Researcher: The target is a TIGR04282 family arsenosugar biosynthesis glycosyltransferase from a Cyclobacteriaceae bacterium, possibly one domain of it: MRNTLIVFARKPQRGKVKTRLANTIGIEKAFSTYKQLLNNTLEIAKKAQAQLKVYWSESTNYTDGVIQKGNDLGERMYNAFVSELNGESKVCLLGSDVPYITVEIIDKSFEHLGTNDIVFGPSKDGGYYLVALKTNPPSELFLNKKWSHDKVLEEALEVCKRNNLKVHLMQTLLDIDTKEDYEEWTRS

The starting binder is a nanobody, numbered sequentially along its chain: QVQLVETGGGSVQAGDSLTLSCAASERSYSIFDVGWYRQVPGKEREPVAALHLKYDHTNYADSVEGRFTISRDNAKNTMYLRMSSLKPEDTAVYYCAAGFLVGVIDLGRYWGQGTQVTVSS

This is the structural model for those sequences.
Amino acid sequence: MRNTLIVFARKPQRGKVKTRLANTIGIEKAFSTYKQLLNNTLEIAKKAQAQLKVYWSESTNYTDGVIQKGNDLGERMYNAFVSELNGESKVCLLGSDVPYITVEIIDKSFEHLGTNDIVFGPSKDGGYYLVALKTNPPSELFLNKKWSHDKVLEEALEVCKRNNLKVHLMQTLLDIDTKEDYEEWTRS
Amino acid sequence: QVQLVETGGGSVQAGDSLTLSCAASERSYSIFDVGWYRQVPGKEREPVAALHLKYDHTNYADSVEGRFTISRDNAKNTMYLRMSSLKPEDTAVYYCAAGFLVGVIDLGRYWGQGTQVTVSS
């Protein structure tokens, strides 16, 4: 099987990325922070043992990539997996602003698909920073879901249980949501 | 500093049961991921079992699923690995590990010193 790593990214635009952070540190610093997080994620992703494909939320000149297709995040992720899974591939989807991501986490996520149906990387906020598959997921995992809440991974795990999917969870990673989070990350 | 101490290792016969314990020297409410790993000399450490505390989710290596159970006793701040139906291939040094997110970097590499488990035919 071949490893494909998708990075899902929003076009870097002032006032449209990291908007919660922007309320605390201002639009310019939030925009700069998003670009730093994105670039860090891309640098790590390039080192993984996988073919990297960047999926942009809309057309952009920031880097080469594919444009996400779908009306919401769930449809966009579902369509990306269906497009990249071809019976001969493992596909890992990673967020664009994963401050503490490592090459080891990405590479191990593919290894865990050897004995599991799905891998998640939990975010502290109740979502996930990473999801990896080797076969097409049940549509219920991605379609007709709400995404901006603290039960996202919990609901995903319930879907997996109902569908008898064997799940592996990677280590939990921290988000950057506040000025204090950002300052701690850059100090490291 | 978090210190992890494994106990309960020893020599047993194939088919026996053994319970390993892992105690944290300090109470830590930042622990999110705890687990057991094992290492046979000359090989890399391999994951055996993991427990994600927020989701009460367990992962097991295929070679031990159905035979091993990871659990935690909150009152004693102790993690356990109950091993049943032991096989000679379960012979290894067993390490307890904890993942921390203490506001900076994933520090999920705190390890105990290990405890030997030997399973004879």

Where does it sit?

Modeller: The structures and binding effects here are all computed, not measured. The binder's CDR2 loop lies along target residues V167 to M170, hydrogen-bonding to their backbone, and reaches a helix carrying L153, E154 and L157. CDR1 meets target K124 and T172, while framework residues D62 and E65 form salt bridges with target K166. Each step is compared with the reference, the best design so far.

Researcher: What does the swap N59->D do in CDR2?

Modeller: N59 hydrogen-bonds to the backbone of target V167 and L169 and rests against H168. The swap is predicted to be very harmful. No reliable binding pose emerges. Aspartate lacks the amide's hydrogen-bond donor, which this strand probably needs.

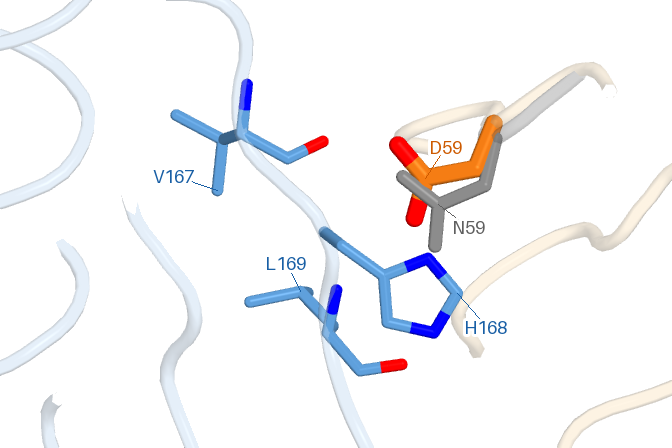
N59->D laid onto the earlier pose near target V167, H168 and L169, with the old side chain gray, the new one orange and target residues blue. The close-ups each come from a single predicted structure, whose polar contacts are dashed; the text goes by what most predictions agree on, which may be fewer bonds.

Researcher: And H52->A + R109->E?

Modeller: H52 in CDR2 touches target L169 and bonds to the M170 backbone; R109 in CDR3 has no steady contact. This variant is expected to be a much weaker binder. Its placement is uncertain, and either the lost ring or the reversed charge could be responsible.

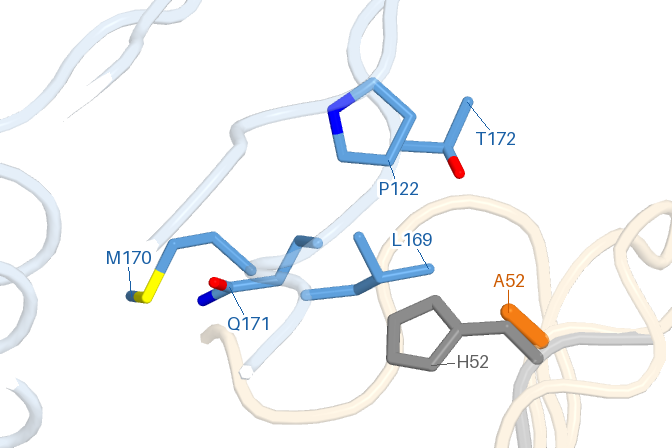
H52->A beside target L169 and M170.

Researcher: What about H52->F alone?

Modeller: That replaces the same histidine, lying against target L169 and M170. It is predicted to be helpful and becomes the reference. F52 gives up the hydrogen bond but packs against both residues, suggesting that a nonpolar ring suits this greasy patch.

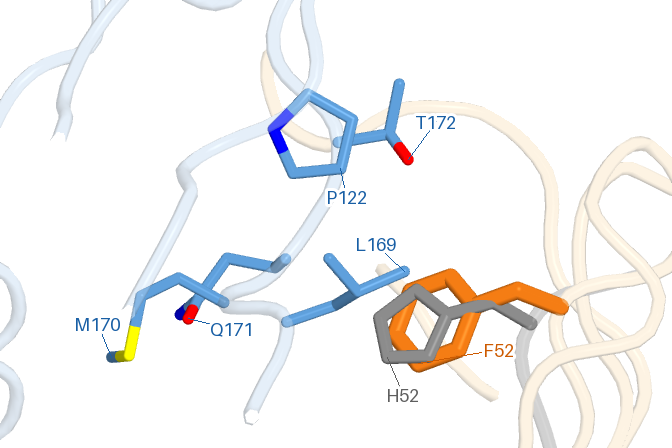
H52->F with target P122, L169 and M170.

Researcher: How does F32->K + H57->L fare?

Modeller: F32 in CDR1 leans on target K124. H57 in CDR2 bonds to the target's V167 backbone and contacts V167 and L169. Together the swaps are predicted to be very harmful. No dependable pose remains; two contacting rings disappear at once, so neither can be singled out.

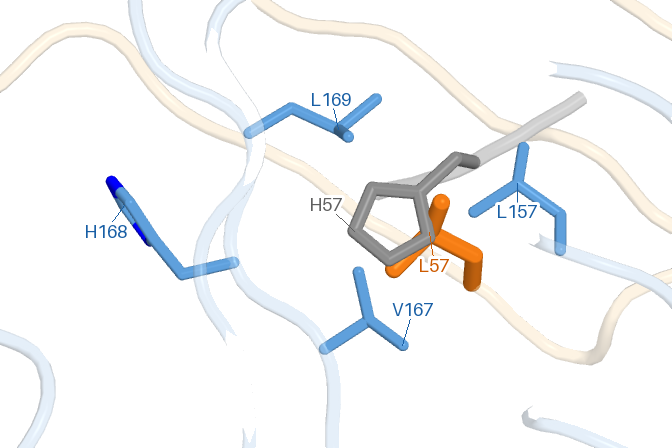
H57->L near target L157, V167 and L169.

Researcher: What happens with S30->N + G99->L?

Modeller: Neither S30 in CDR1 nor G99 in CDR3 steadily touches the target. The result is expected to be a stronger binder, and both swaps join the reference. N30 makes no steady contact, and L99 only grazes target T172. Leucine might fill space or steady the loop, but these contacts don't establish which swap matters.

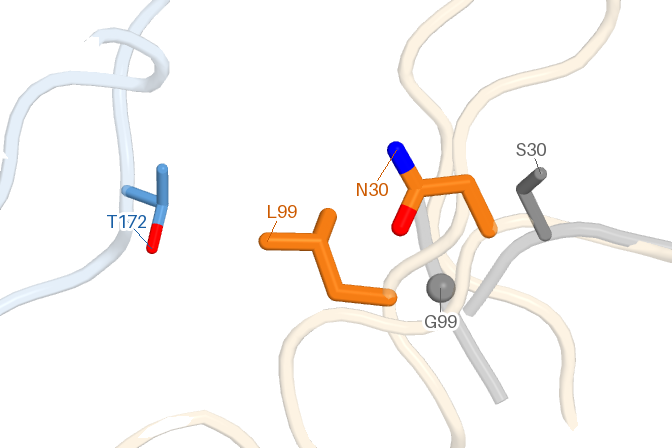
G99->L and S30->N, shown with target T172.

Researcher: And Y55->Q + H57->A, both in CDR2?

Modeller: Y55 covers L153, E154 and L157 on the target helix, while H57 holds the strand at V167 and L169. This step is predicted to be very harmful. Q55 keeps L153 and L157, but A57 merely brushes L157 and L169, without the backbone bond. Binder F32 and N59 also lose packing. New contacts from binder D33, K54 and D62 apparently cannot replace what the two rings supply.

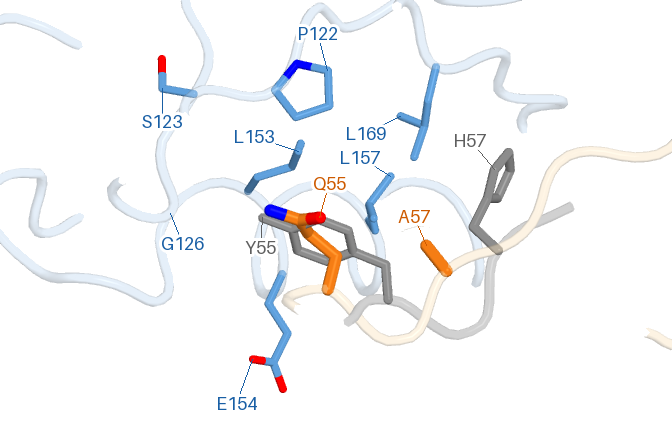
Y55->Q and H57->A among target L153, E154, L157 and L169.

Researcher: What of F32->Y + I105->E?

Modeller: In the reference, F32 touches target K124 and T172, and I105 in CDR3 touches target E184. A weaker binder is expected. The pose shifts: Y32 keeps only K124, E105 has no steady partner, and binder L107 leaves target L174. Repulsion between E105 and E184 is plausible, though the tyrosine may contribute.

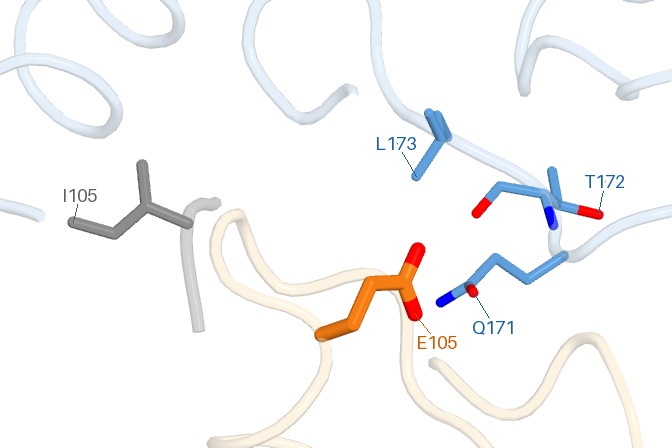
I105->E near target Q171, T172 and L173, with the old binder laid onto the new pose.

Researcher: What does N59->L do?

Modeller: N59 now rests on target H168 and bonds to the L169 backbone. Leucine is predicted to be very harmful, leaving no credible pose. Like aspartate, it is close to asparagine in size but cannot donate a side-chain hydrogen bond, so the amide itself seems important.

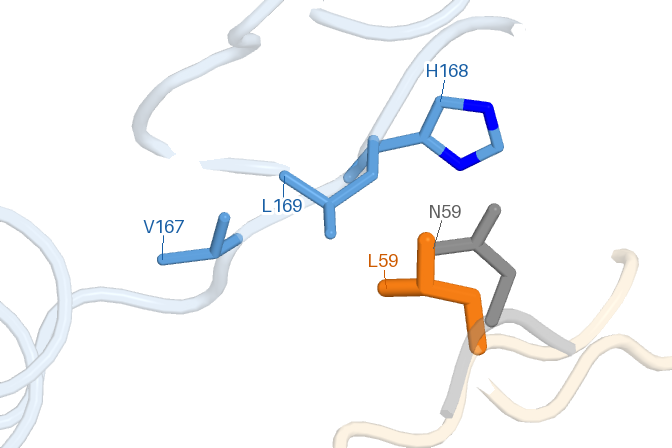
N59->L laid onto the earlier pose beside target V167, H168 and L169.

Researcher: And K54->R in CDR2?

Modeller: K54 lightly touches target G126 and D150. The swap is predicted to be harmful. R54 gains hydrogen bonds to the backbone of target K124 and D150, so the contacts don't explain the loss.

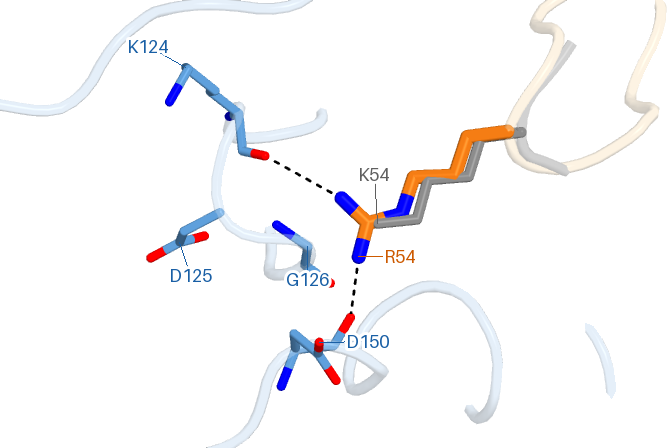
K54->R with target K124, G126 and D150.

Researcher: How about F52->Y + Y55->I?

Modeller: F52 sits on target L169 and M170, and Y55 on L153, E154 and L157. The pair is expected to give a much weaker binder, with no trustworthy placement. The added hydroxyl may fit poorly, or branched isoleucine may cover the helix less well than a flat ring.

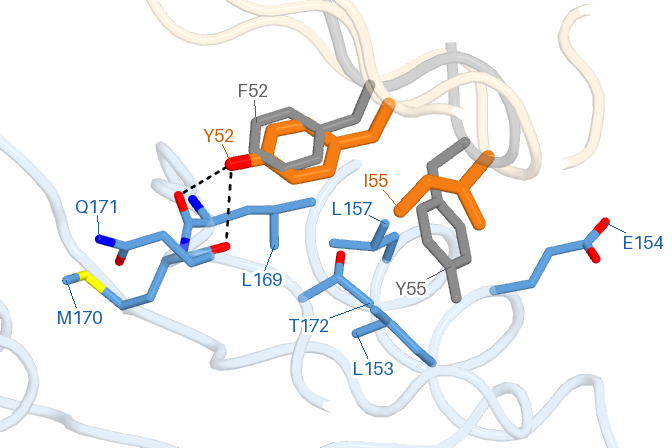
Y55->I and F52->Y near target L153, E154, L157, L169 and M170.

Researcher: What about V34->L in CDR1?

Modeller: V34 has no steady target contact. Replacing it is predicted to be harmful. L34 has none either, so any explanation is indirect; perhaps the larger side chain disturbs packing within the nanobody.

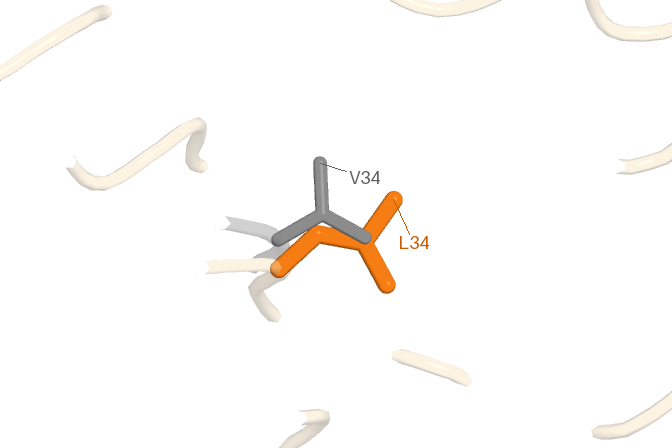
V34->L, with no target residue close enough to draw.

Researcher: And L101->V in CDR3?

Modeller: L101 lies against target K124. This swap is predicted to be very harmful. V101 loses steady contact with the target, probably because the shorter side chain cannot reach the lysine's hydrocarbon stem.

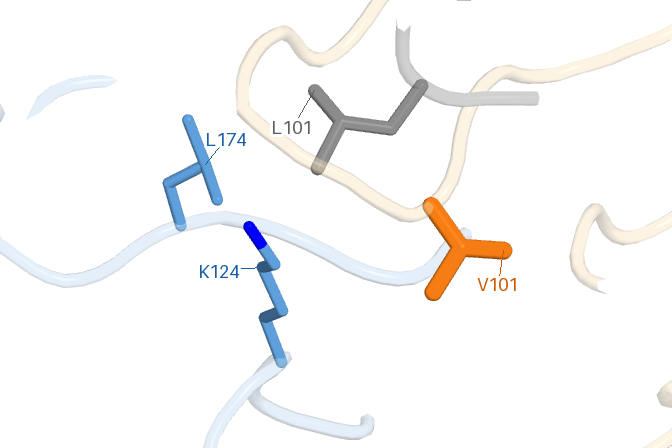
L101->V beside target K124 and L174.

Researcher: What comes of V104->P + R109->Q?

Modeller: Both are in CDR3, where V104 has no steady partner and R109 just skims target Q171. A much weaker binder is expected. Neither new residue holds the target, and binder L101 loses target K124, although binder D33 and I105 gain contacts with target T172 and D181. Proline may reshape the loop, but its effect isn't isolated.

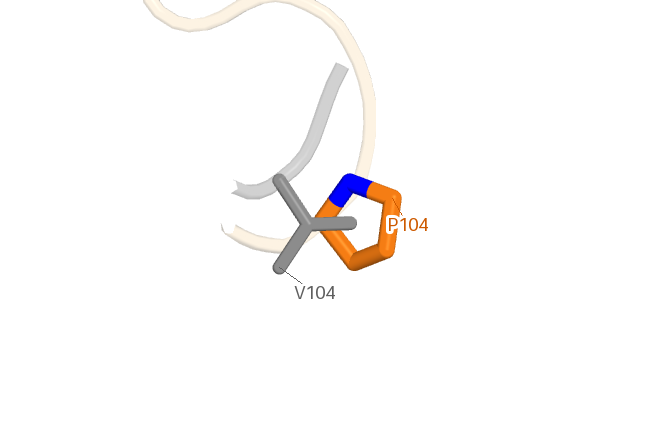
V104->P, with no target residue near enough to show.

Researcher: And L99->T?

Modeller: L99 makes only glancing contact with target T172. Threonine here is predicted to be very harmful. T99 has no steady contact, while binder I105 picks up target E180. So faint a lost contact hardly explains the effect; leucine's nonpolar bulk may support the shape of CDR3.

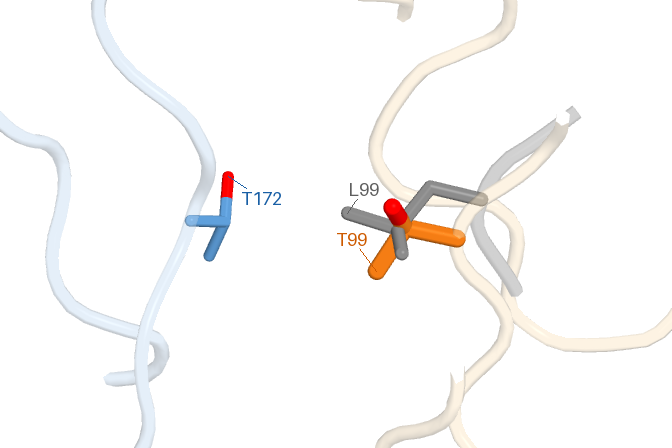
L99->T next to target T172.

Researcher: How does F52->Y + L107->F turn out?

Modeller: F52 covers target L169 and M170, and L107 in CDR3 meets target L174. The combination is predicted to be very harmful. Yet Y52 keeps its packing and adds backbone hydrogen bonds, F107 reaches target K124 as well as L174, and binder D33 bonds to target T172. The contacts don't account for this result, though burying a hydroxyl or crowding CDR3 could carry a cost.

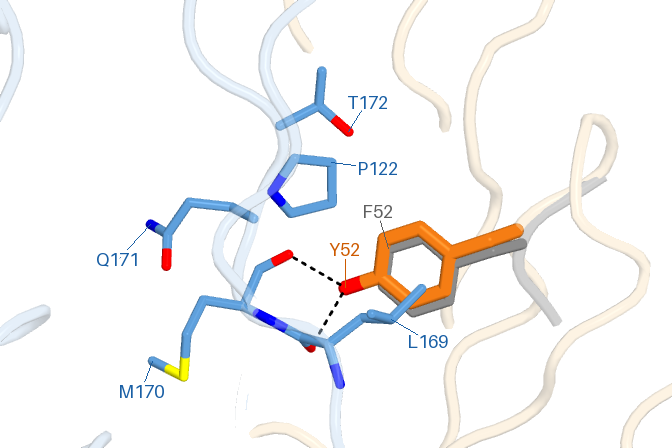
F52->Y near target L169, M170 and T172.

Researcher: What about Y55->Q + I105->Y?

Modeller: Y55 rests on target L153, E154 and L157, and I105 on target E184. This is expected to be a much weaker binder, and it cannot be placed with confidence. Every variant lacking Y55 has fared poorly, which suggests that the ring matters, though another swap always accompanies its loss.

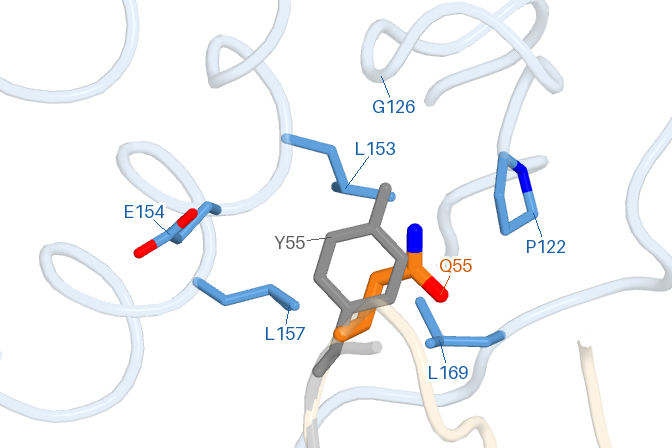
Y55->Q laid onto the earlier pose by target L153, E154 and L157.

Researcher: And H57->F + I105->L?

Modeller: H57 contacts target V167 and L169 and bonds to the V167 backbone; I105 meets target E184. The step is predicted to be harmful. F57 preserves the packing without the bond, and L105 moves to the target's Y100. Binder D33 and N59 gain contacts, but the lost bond or the relocated side chain may outweigh them.

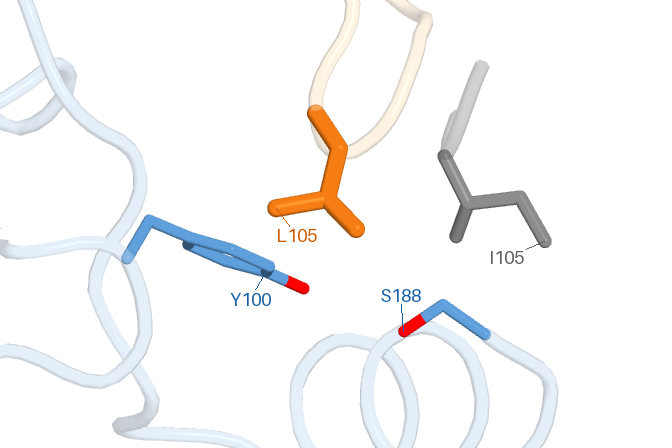
I105->L with target Y100 and S188, the old binder laid onto the new pose.

Researcher: What does K54->R + F100->A do?

Modeller: K54 grazes target G126 and D150, while the binder's F100 in CDR3 has no steady target contact. The pair is predicted to be helpful, and both swaps are kept. R54 again bonds to the backbone of target K124 and D150, and A100 has no steady partner. Since K54->R alone is predicted to harm the same reference, F100->A appears to make the difference, perhaps by letting CDR3 settle. Whether it would help without arginine is unknown.

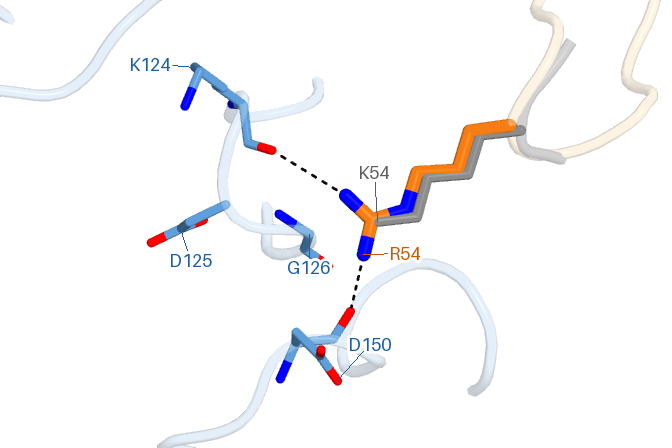
K54->R beside target K124, D125, G126 and D150.

Researcher: Which design is best overall?

Modeller: The one carrying S30->N + H52->F + K54->R + G99->L + F100->A. It has a confidently modelled interface and is expected to be a much stronger binder than the start: QVQLVETGGGSVQAGDSLTLSCAASERSYNIFDVGWYRQVPGKEREPVAALFLRYDHTNYADSVEGRFTISRDNAKNTMYLRMSSLKPEDTAVYYCAALALVGVIDLGRYWGQGTQVTVSS

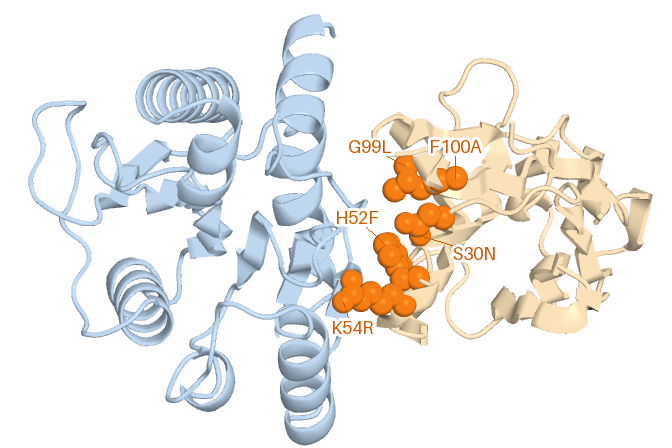
The whole final complex, with the target pale blue, the binder pale orange and side chains that differ from the start as orange spheres.

Researcher: So what does this target want from a binder?

Modeller: The predictions favor a CDR2 that combines backbone hydrogen bonds with aromatic packing. That means an amide at 59 and histidine at 57 for the target's V167 to L169 strand, phenylalanine at 52 over L169 and M170, and probably tyrosine at 55 against the helix. Arginine at 54 is favored only alongside alanine at 100.

Around that core, they favor nonpolar side chains with enough reach: binder F32 on target K124 and T172, L99 on T172, L101 on K124 and L174, I105 on E184, and L107 on L174. Framework D62 and E65 add polar contacts with target T115 and K166.

They argue against replacing N59, shortening L99 or L101, and enlarging V34. With less certainty, because the swaps come in pairs, they also disfavor removing the CDR2 rings, tyrosine at 52, proline at 104 and glutamate at 105. Extra contacts alone are no assurance of stronger predicted binding.